# Mutating a nanobody against a bacterial polymer-forming cytoskeletal protein

The target is a polymer-forming cytoskeletal protein from Bacteria.

Target sequence: MADKRADGDIIAFLGRGTEFDGKLIIKGSIRIDGEFKGEILGSGTLIIGEGANVEADIAVDNLLIFGGVKGNCHIGERVEICSTGKLVGNLKTPAFIVQEGATFDGDCQMGSKTARESLEEG

Starting nanobody, numbered sequentially along its chain: QVQLQESGGGLVEAGGSLRLSCLGSGLLTSYIIVGWFRQAPGKEREFVASIEIYTGITNYADSVKGRFTISRDNAKNTVYLQMSSLKPEDTAVYYCAGRRVGRRSVWGQGTQVTVSS

The predicted pose of the binder on its target:
Amino acid sequence: MADKRADGDIIAFLGRGTEFDGKLIIKGSIRIDGEFKGEILGSGTLIIGEGANVEADIAVDNLLIFGGVKGNCHIGERVEICSTGKLVGNLKTPAFIVQEGATFDGDCQMGSKTARESLEEG
Amino acid sequence: QVQLQESGGGLVEAGGSLRLSCLGSGLLTSYIIVGWFRQAPGKEREFVASIEIYTGITNYADSVKGRFTISRDNAKNTVYLQMSSLKPEDTAVYYCAGRRVGRRSVWGQGTQVTVSS
Repeated sequence: MADKRADGDIIAFLGRGTEFDGKLIIKGSIRIDGEFKGEILGSGTLIIGEGANVEADIAVDNLLIFGGVKGNCHIGERVEICSTGKLVGNLKTPAFIVQEGATFDGDCQMGSKTARESLEEG
Repeated sequence: QVQLQESGGGLVEAGGSLRLSCLGSGLLTSYIIVGWFRQAPGKEREFVASIEIYTGITNYADSVKGRFTISRDNAKNTVYLQMSSLKPEDTAVYYCAGRRVGRRSVWGQGTQVTVSS
């Protein structure tokens, strides 16, 4: 299923053993296998590798989770938590796939929400 | 507390044009959606236009489609609302609003637009 999105043109790779604290603005596909804390914002696909530990607020089009994620996620197209993946926090996404063995602890709001509705929620 | 500031309001004749500006710290780097709302006296606040910061996707209320354009200028960290073919019914206080992931929306103080006939 969707292997092409997971194998797309990765334009950046934060390898195992790296540690970042800050704001990452992405356009395209990025894979994180290390530790990241802060914010990840942009368009494209974010892949959180097995063994990764990401504590961040995330807004991207597609999110694929093999490792650990803690934070709030606002995803434009699709989230998939793979069998080794874990997500703790609140998730807004039109499509949500949870594979057998994955862990999700939080709330998920599904369905298309207009920009107007998102701005008025506050 | 106040993180967004509108400017560019004023008095304009029907058929005229006006450009509103929204400025804010981190407006184009920390927010995912920015938009404009308006409120005429005695009426509820209504949506005007929005832009998704990282995709560039825009949306407009039906009442302003074809007349208003929302845009951004990364160099000036500013979101604009270009208003053309203004009508008296466009008279209102215009508010800029922004949304960040996991946070409540932030609103500006508003700028008055008055369209005379």

All structures and binding outcomes here come from computational prediction, and none has been measured.

## S50T

What does S50T, in the binder's CDR2, do to binding?

Prediction: S50T is predicted to boost binding greatly. Serine only grazes target A115 and L119, whereas threonine rests against target A115 and R116. Binder S105 also gains packing against target L119, while binder F37 loses it with target R116. The added methyl group probably improves the fit against this helix. The mutant becomes the running best.

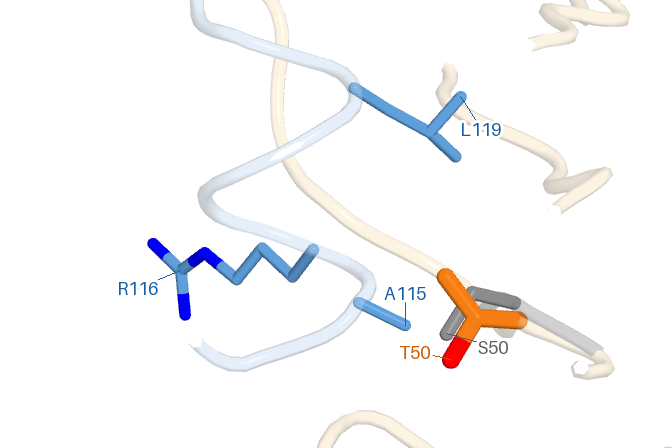
S50T beside target A115, R116 and L119, with the old side chain gray, the new one orange and target residues blue. The close-ups each come from a single predicted structure, whose polar contacts are dashed; some don't hold up in repeat predictions, and the text doesn't count them.

## S105L

How does the running best respond to S105L in CDR3?

Prediction: This mutation is predicted to diminish binding sharply. Serine lies against target L119 and hydrogen-bonds to its backbone. With leucine, the binder cannot be placed reliably, so it is only an inference that the larger side chain does not fit. S105 stays.

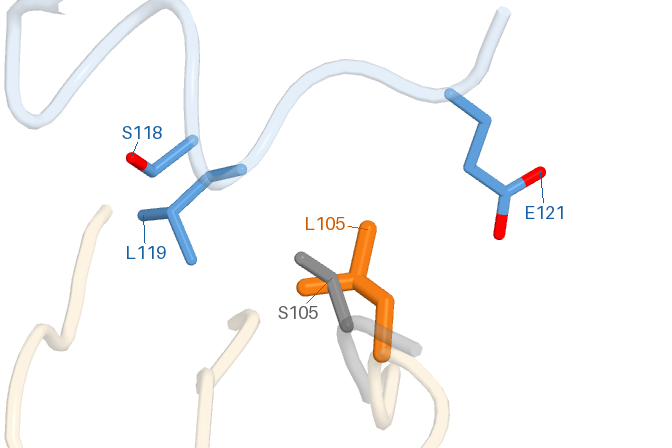
S105L with target S118, L119 and E121.

## Y54F and I57T

What follows from pairing Y54F with I57T in CDR2?

Prediction: Together they are predicted to boost binding. Phenylalanine covers target I25, L41 and G42 just as tyrosine does, and binder position 57 has no consistent target contact before or after. Dropping a hydroxyl may suit this nonpolar patch, but neither mutation can be credited alone. Both join the running best.

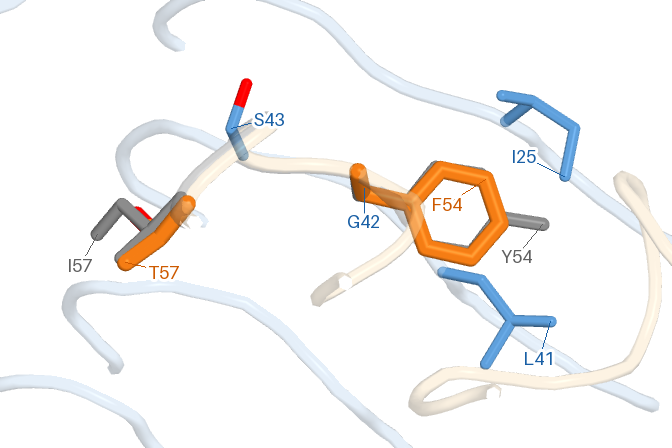
Y54F and I57T, shown with target I25, L41, G42 and S43.

## S105V

Does S105V in CDR3 change binding?

Prediction: Binding is predicted to stay about the same. Valine gives up the hydrogen bond to target L119 but still packs there, and it meets target G122 through packing and a bond between backbones. Elsewhere, binder T50 loses target R116 and binder R104 loses its packing against target G122. The gains and losses may cancel, and the running best keeps serine.

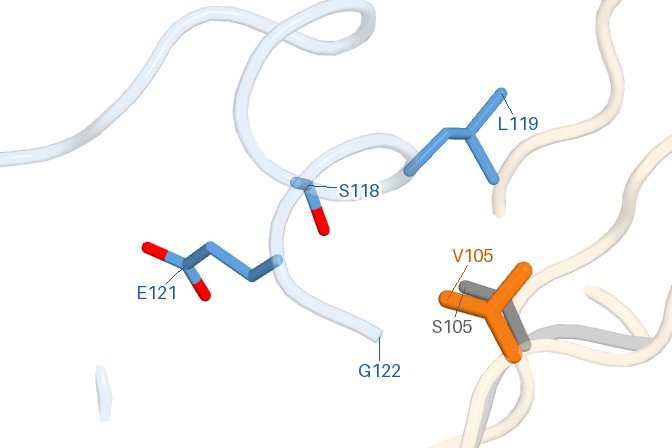
S105V beside target S118, L119, E121 and G122.

## T29I and S30F

What happens when CDR1 takes both T29I and S30F?

Prediction: The pair is predicted to diminish binding severely. Binder T29 makes a backbone hydrogen bond with target K23, and binder S30 bonds to the same lysine. The mutant yields no trustworthy complex. Losing the serine hydroxyl or adding bulk could be responsible, and neither mutation is kept.

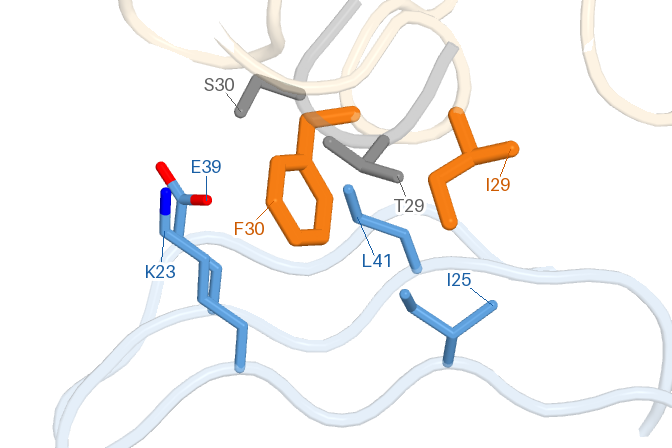
T29I and S30F with target K23, I25, E39 and L41.

## T29K and T50L

How does a mutant with T29K in CDR1 and T50L in CDR2 fare?

Prediction: These mutations are predicted to diminish binding. Lysine preserves the backbone bond with target K23, and leucine, like threonine, touches target A115 and R116. Binder E52 and A97 even gain packing against target A115 and L119, respectively. The contacts do not explain the decline, and the running best is unchanged.

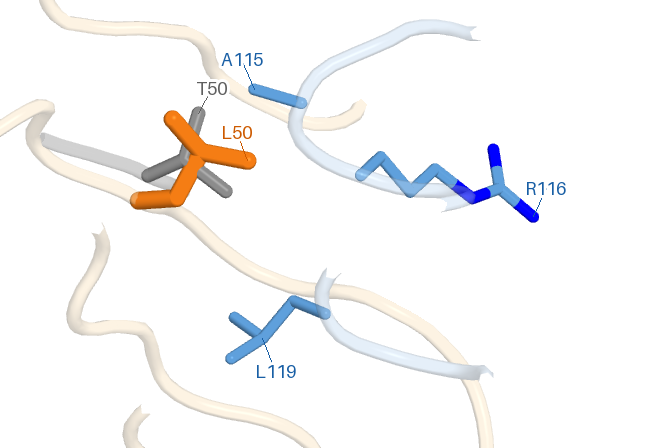
T50L beside target A115, R116 and L119.

## R99L

What is the effect of R99L in CDR3?

Prediction: R99L is predicted to boost binding. Arginine forms a salt bridge with target E121 and a hydrogen bond to the backbone of target S118, but it sits near the positive charge of target K92. Leucine simply packs against S118, and binder R104 eases away from target G122. Relief of charge repulsion plausibly outweighs the lost polar bonds. L99 is carried forward.

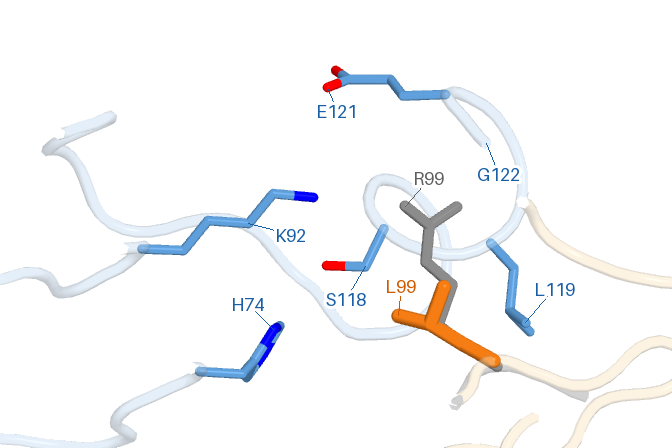
R99L among target H74, K92, S118, L119, E121 and G122.

## T50S and F54Y

What if T50S and F54Y return these CDR2 positions to their starting residues?

Prediction: The double reversion is predicted to diminish binding greatly. Threonine's packing against target A115 gives way to serine's faint contact with target A115 and L119, while either ring covers target I25, L41 and G42. Looser packing at binder position 50 agrees with the S50T result, though the tyrosine may also contribute. T50 and F54 stay.

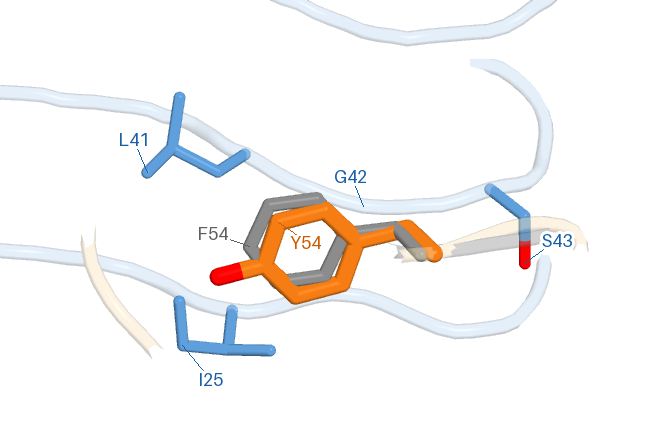
F54Y with target I25, L41, G42 and S43.

## S105Q

How does S105Q in CDR3 compare with the running best?

Prediction: Glutamine is predicted to diminish binding steeply. In the running best, serine packs and bonds with target L119 and shares a backbone bond with target G122. Glutamine instead bonds to the backbones of target S118 and E121 and leans on E121.

Binder L99 loses target S118, binder F54 loses target I25, and binder S30 and V101 pick up target E39. Binder T29 also trades its backbone bond with target K23 for another hydrogen bond to it. The longer side chain seems to shift the whole binder, and it is not kept.

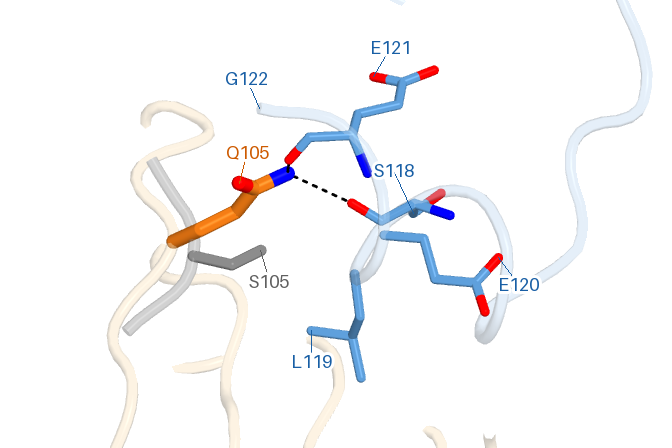
S105Q beside target S118, L119, E120, E121 and G122.

## V101E

What does V101E in CDR3 do?

Prediction: V101E is predicted to diminish binding drastically. Valine nestles against target D57, A59, N72 and H74, while the mutant has no dependable bound position. Glutamate would probably be costly to bury here, especially beside the negative D57. The running best retains valine.

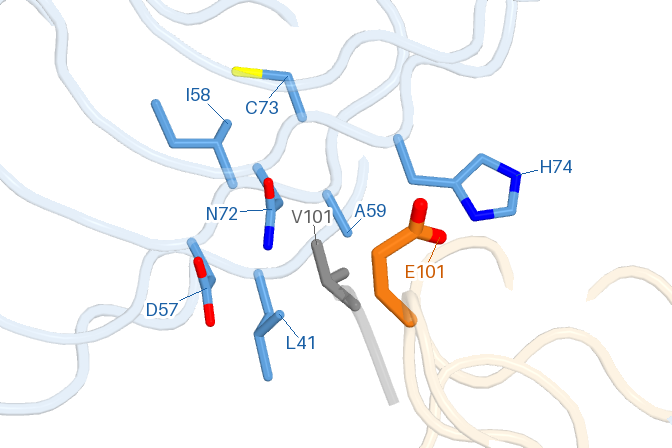
V101E with target L41, D57, A59, N72 and H74.

## A97E

How does A97E, at the base of CDR3, affect binding?

Prediction: It is predicted to diminish binding strongly. Alanine just brushes target L119, and glutamate packs against it. That closer contact likely brings a charge into nonpolar surroundings with no partner to offset the loss of water. A97 stays.

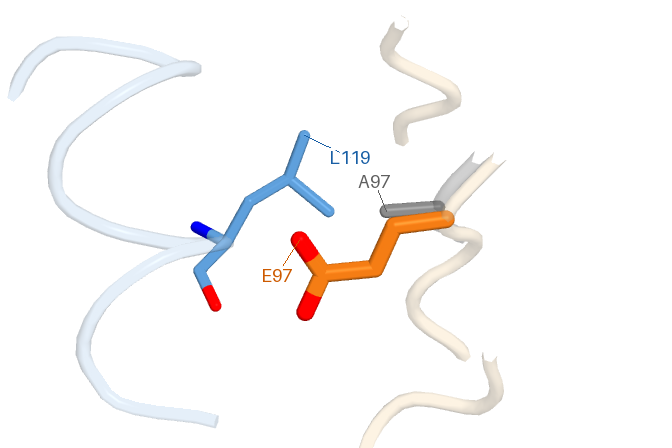
A97E beside target L119.

## R104E

What comes of reversing a CDR3 charge with R104E?

Prediction: The reversal is predicted to diminish binding greatly. Arginine makes only glancing contact with target G122, and no reliable complex emerges for glutamate. So slight a contact does not explain the loss, although repulsion from the target's acidic end is one possibility. R104 is retained.

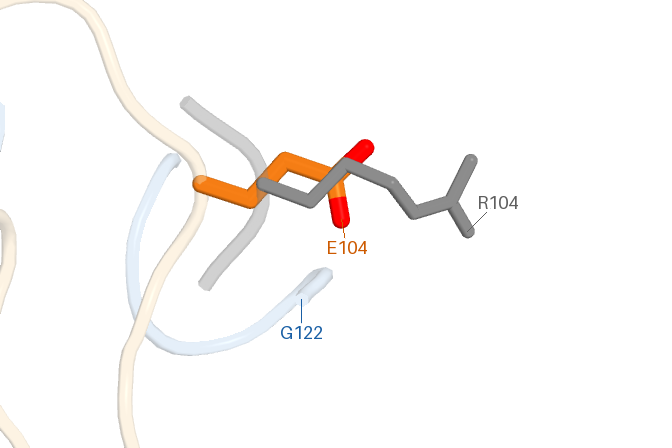
R104E with target G122.

## T29S and F54L

Where does combining T29S in CDR1 with F54L in CDR2 lead?

Prediction: This combination is predicted to diminish binding sharply. Serine maintains the backbone bond with target K23. Leucine still touches target L41 and G42 but lacks phenylalanine's contact with target I25. Shorter reach is a plausible cause, though the mutations are not tested separately. Neither is adopted.

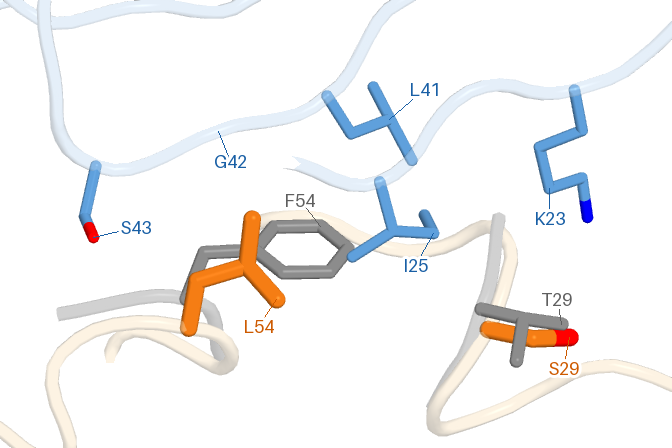
T29S and F54L with target K23, I25, L41 and G42.

## G35D and F54W

What results from G35D in CDR1 together with F54W in CDR2?

Prediction: The two are predicted to diminish binding severely. Glycine lies at the edge of contact with target L119, and phenylalanine covers target I25, L41 and G42. The mutant's placement is too uncertain to give contacts. A charge beside L119, an oversized ring or both could be at fault. The running best stands.

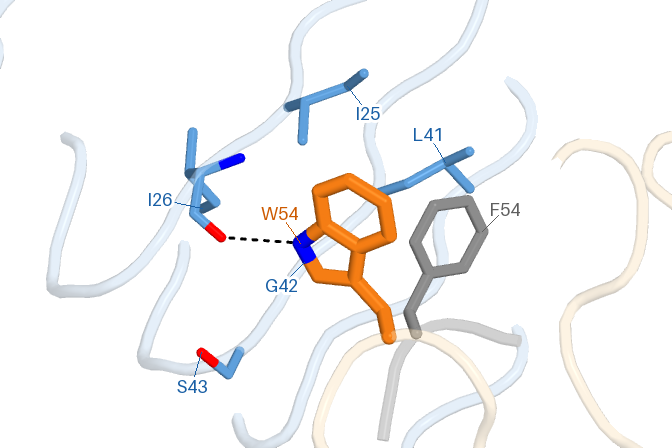
F54W beside target I25, I26, L41, G42 and S43.

## L99I and R104D

How does binding respond to L99I and R104D, both in CDR3?

Prediction: Jointly, they are predicted to diminish binding by a wide margin. Binder position 99 moves from target S118 to target A115 and L119, and position 104 exchanges a faint touch on target G122 for a salt bridge with target K92.

Meanwhile, binder V101 loses target N72 and H74, binder V101 and S30 gain target E39, and binder T29 changes how it bonds to target K23. The new salt bridge apparently cannot make up for this rearrangement. Both mutations are dropped.

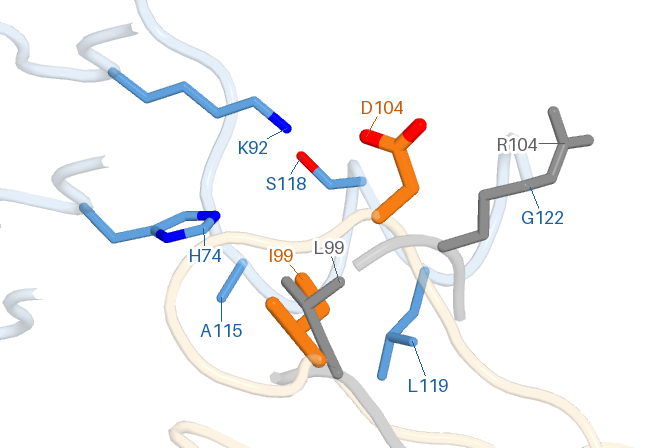
L99I and R104D among target H74, K92, A115, S118, L119 and G122.

## T29Y and R104G

What do T29Y in CDR1 and R104G in CDR3 do together?

Prediction: They are predicted to diminish binding greatly. Tyrosine lies against target I25, and the backbone bond with target K23 disappears. Glycine, like arginine, hardly reaches target G122. The lost bond, the lost positive charge or a more flexible CDR3 might each matter. Neither mutation goes forward.

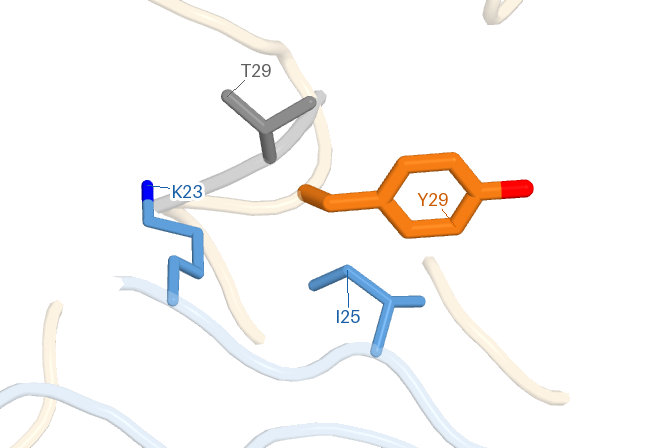
T29Y beside target K23 and I25.

## S105Y

What does an aromatic ring in CDR3, from S105Y, mean for binding?

Prediction: Tyrosine is predicted to diminish binding steeply. It packs against target L119, E121 and G122, but replaces serine's hydrogen bonds to L119 and G122 with bonds to E121 and the backbone of target S118.

Binder L99 loses target S118 and binder V101 loses target N72. As with S105Q, binder S30 and V101 gain target E39, and binder T29 alters its bond to target K23. Extra local contact seems to cost the wider fit, so serine stays.

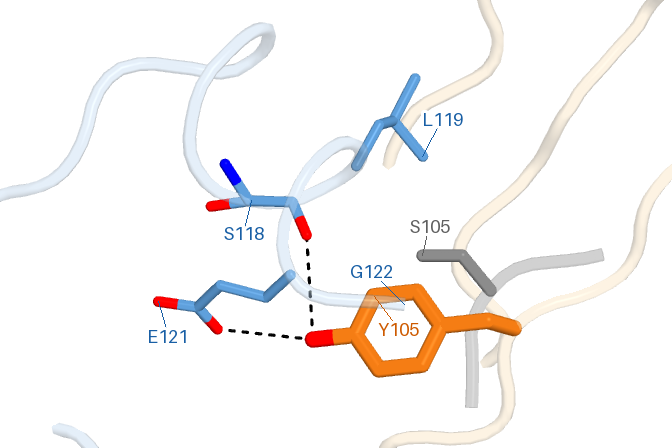
S105Y with target S118, L119, E121 and G122.

## F54S

How does the CDR2 mutation F54S turn out?

Prediction: F54S is predicted to diminish binding drastically. It removes the ring that spans target I25, L41 and G42, and the mutant settles into no convincing complex. Serine is probably too small and polar for that surface. F54 is kept.

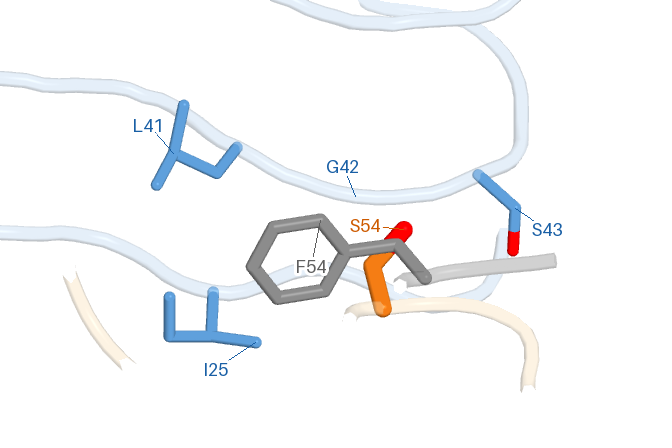
F54S beside target I25, L41, G42 and S43.

## The overall best design

The best design carries S50T, Y54F, I57T and R99L. Together they are predicted to boost binding greatly over the starting nanobody, and the interface is modelled with confidence.

Final sequence: QVQLQESGGGLVEAGGSLRLSCLGSGLLTSYIIVGWFRQAPGKEREFVATIEIFTGTTNYADSVKGRFTISRDNAKNTVYLQMSSLKPEDTAVYYCAGLRVGRRSVWGQGTQVTVSS

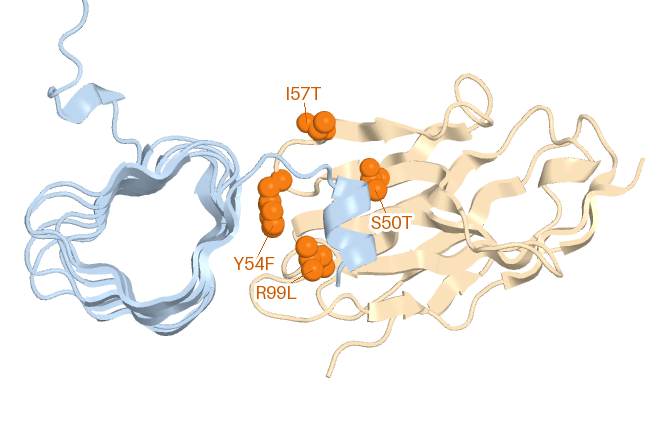
The whole final complex, with the target pale blue, the binder pale orange and side chains that differ from the start as orange spheres.

## What this target wants from a binder

Along the target's C-terminal helix, the predictions favor close packing by uncharged side chains. Binder T50 sits against target A115, and binder L99 meets target S118 without placing a positive charge near target K92. Binder I33, F37 and F47 complete the cover of target A115, R116, L119 and E120. At binder position 105, a compact residue is preferred: serine and valine fare alike, while leucine, glutamine and tyrosine do far worse.

On the target's strands, the predictions favor phenylalanine at binder position 54, spanning target I25, L41 and G42, and nonpolar valine at binder position 101, against target D57, A59, N72 and H74. The small polar binder residues T29 and S30 hold target K23. Binder I32 packs against target A59 and H74, and binder R100 forms a salt bridge with target E39, although neither is tested by mutation.

The predictions disfavor glutamate at binder positions 97, 101 and 104, a small polar residue at 54 and bulk at 105. They also warn against judging a mutation by its new contacts alone, since several mutants add a contact in one place while disturbing the fit elsewhere.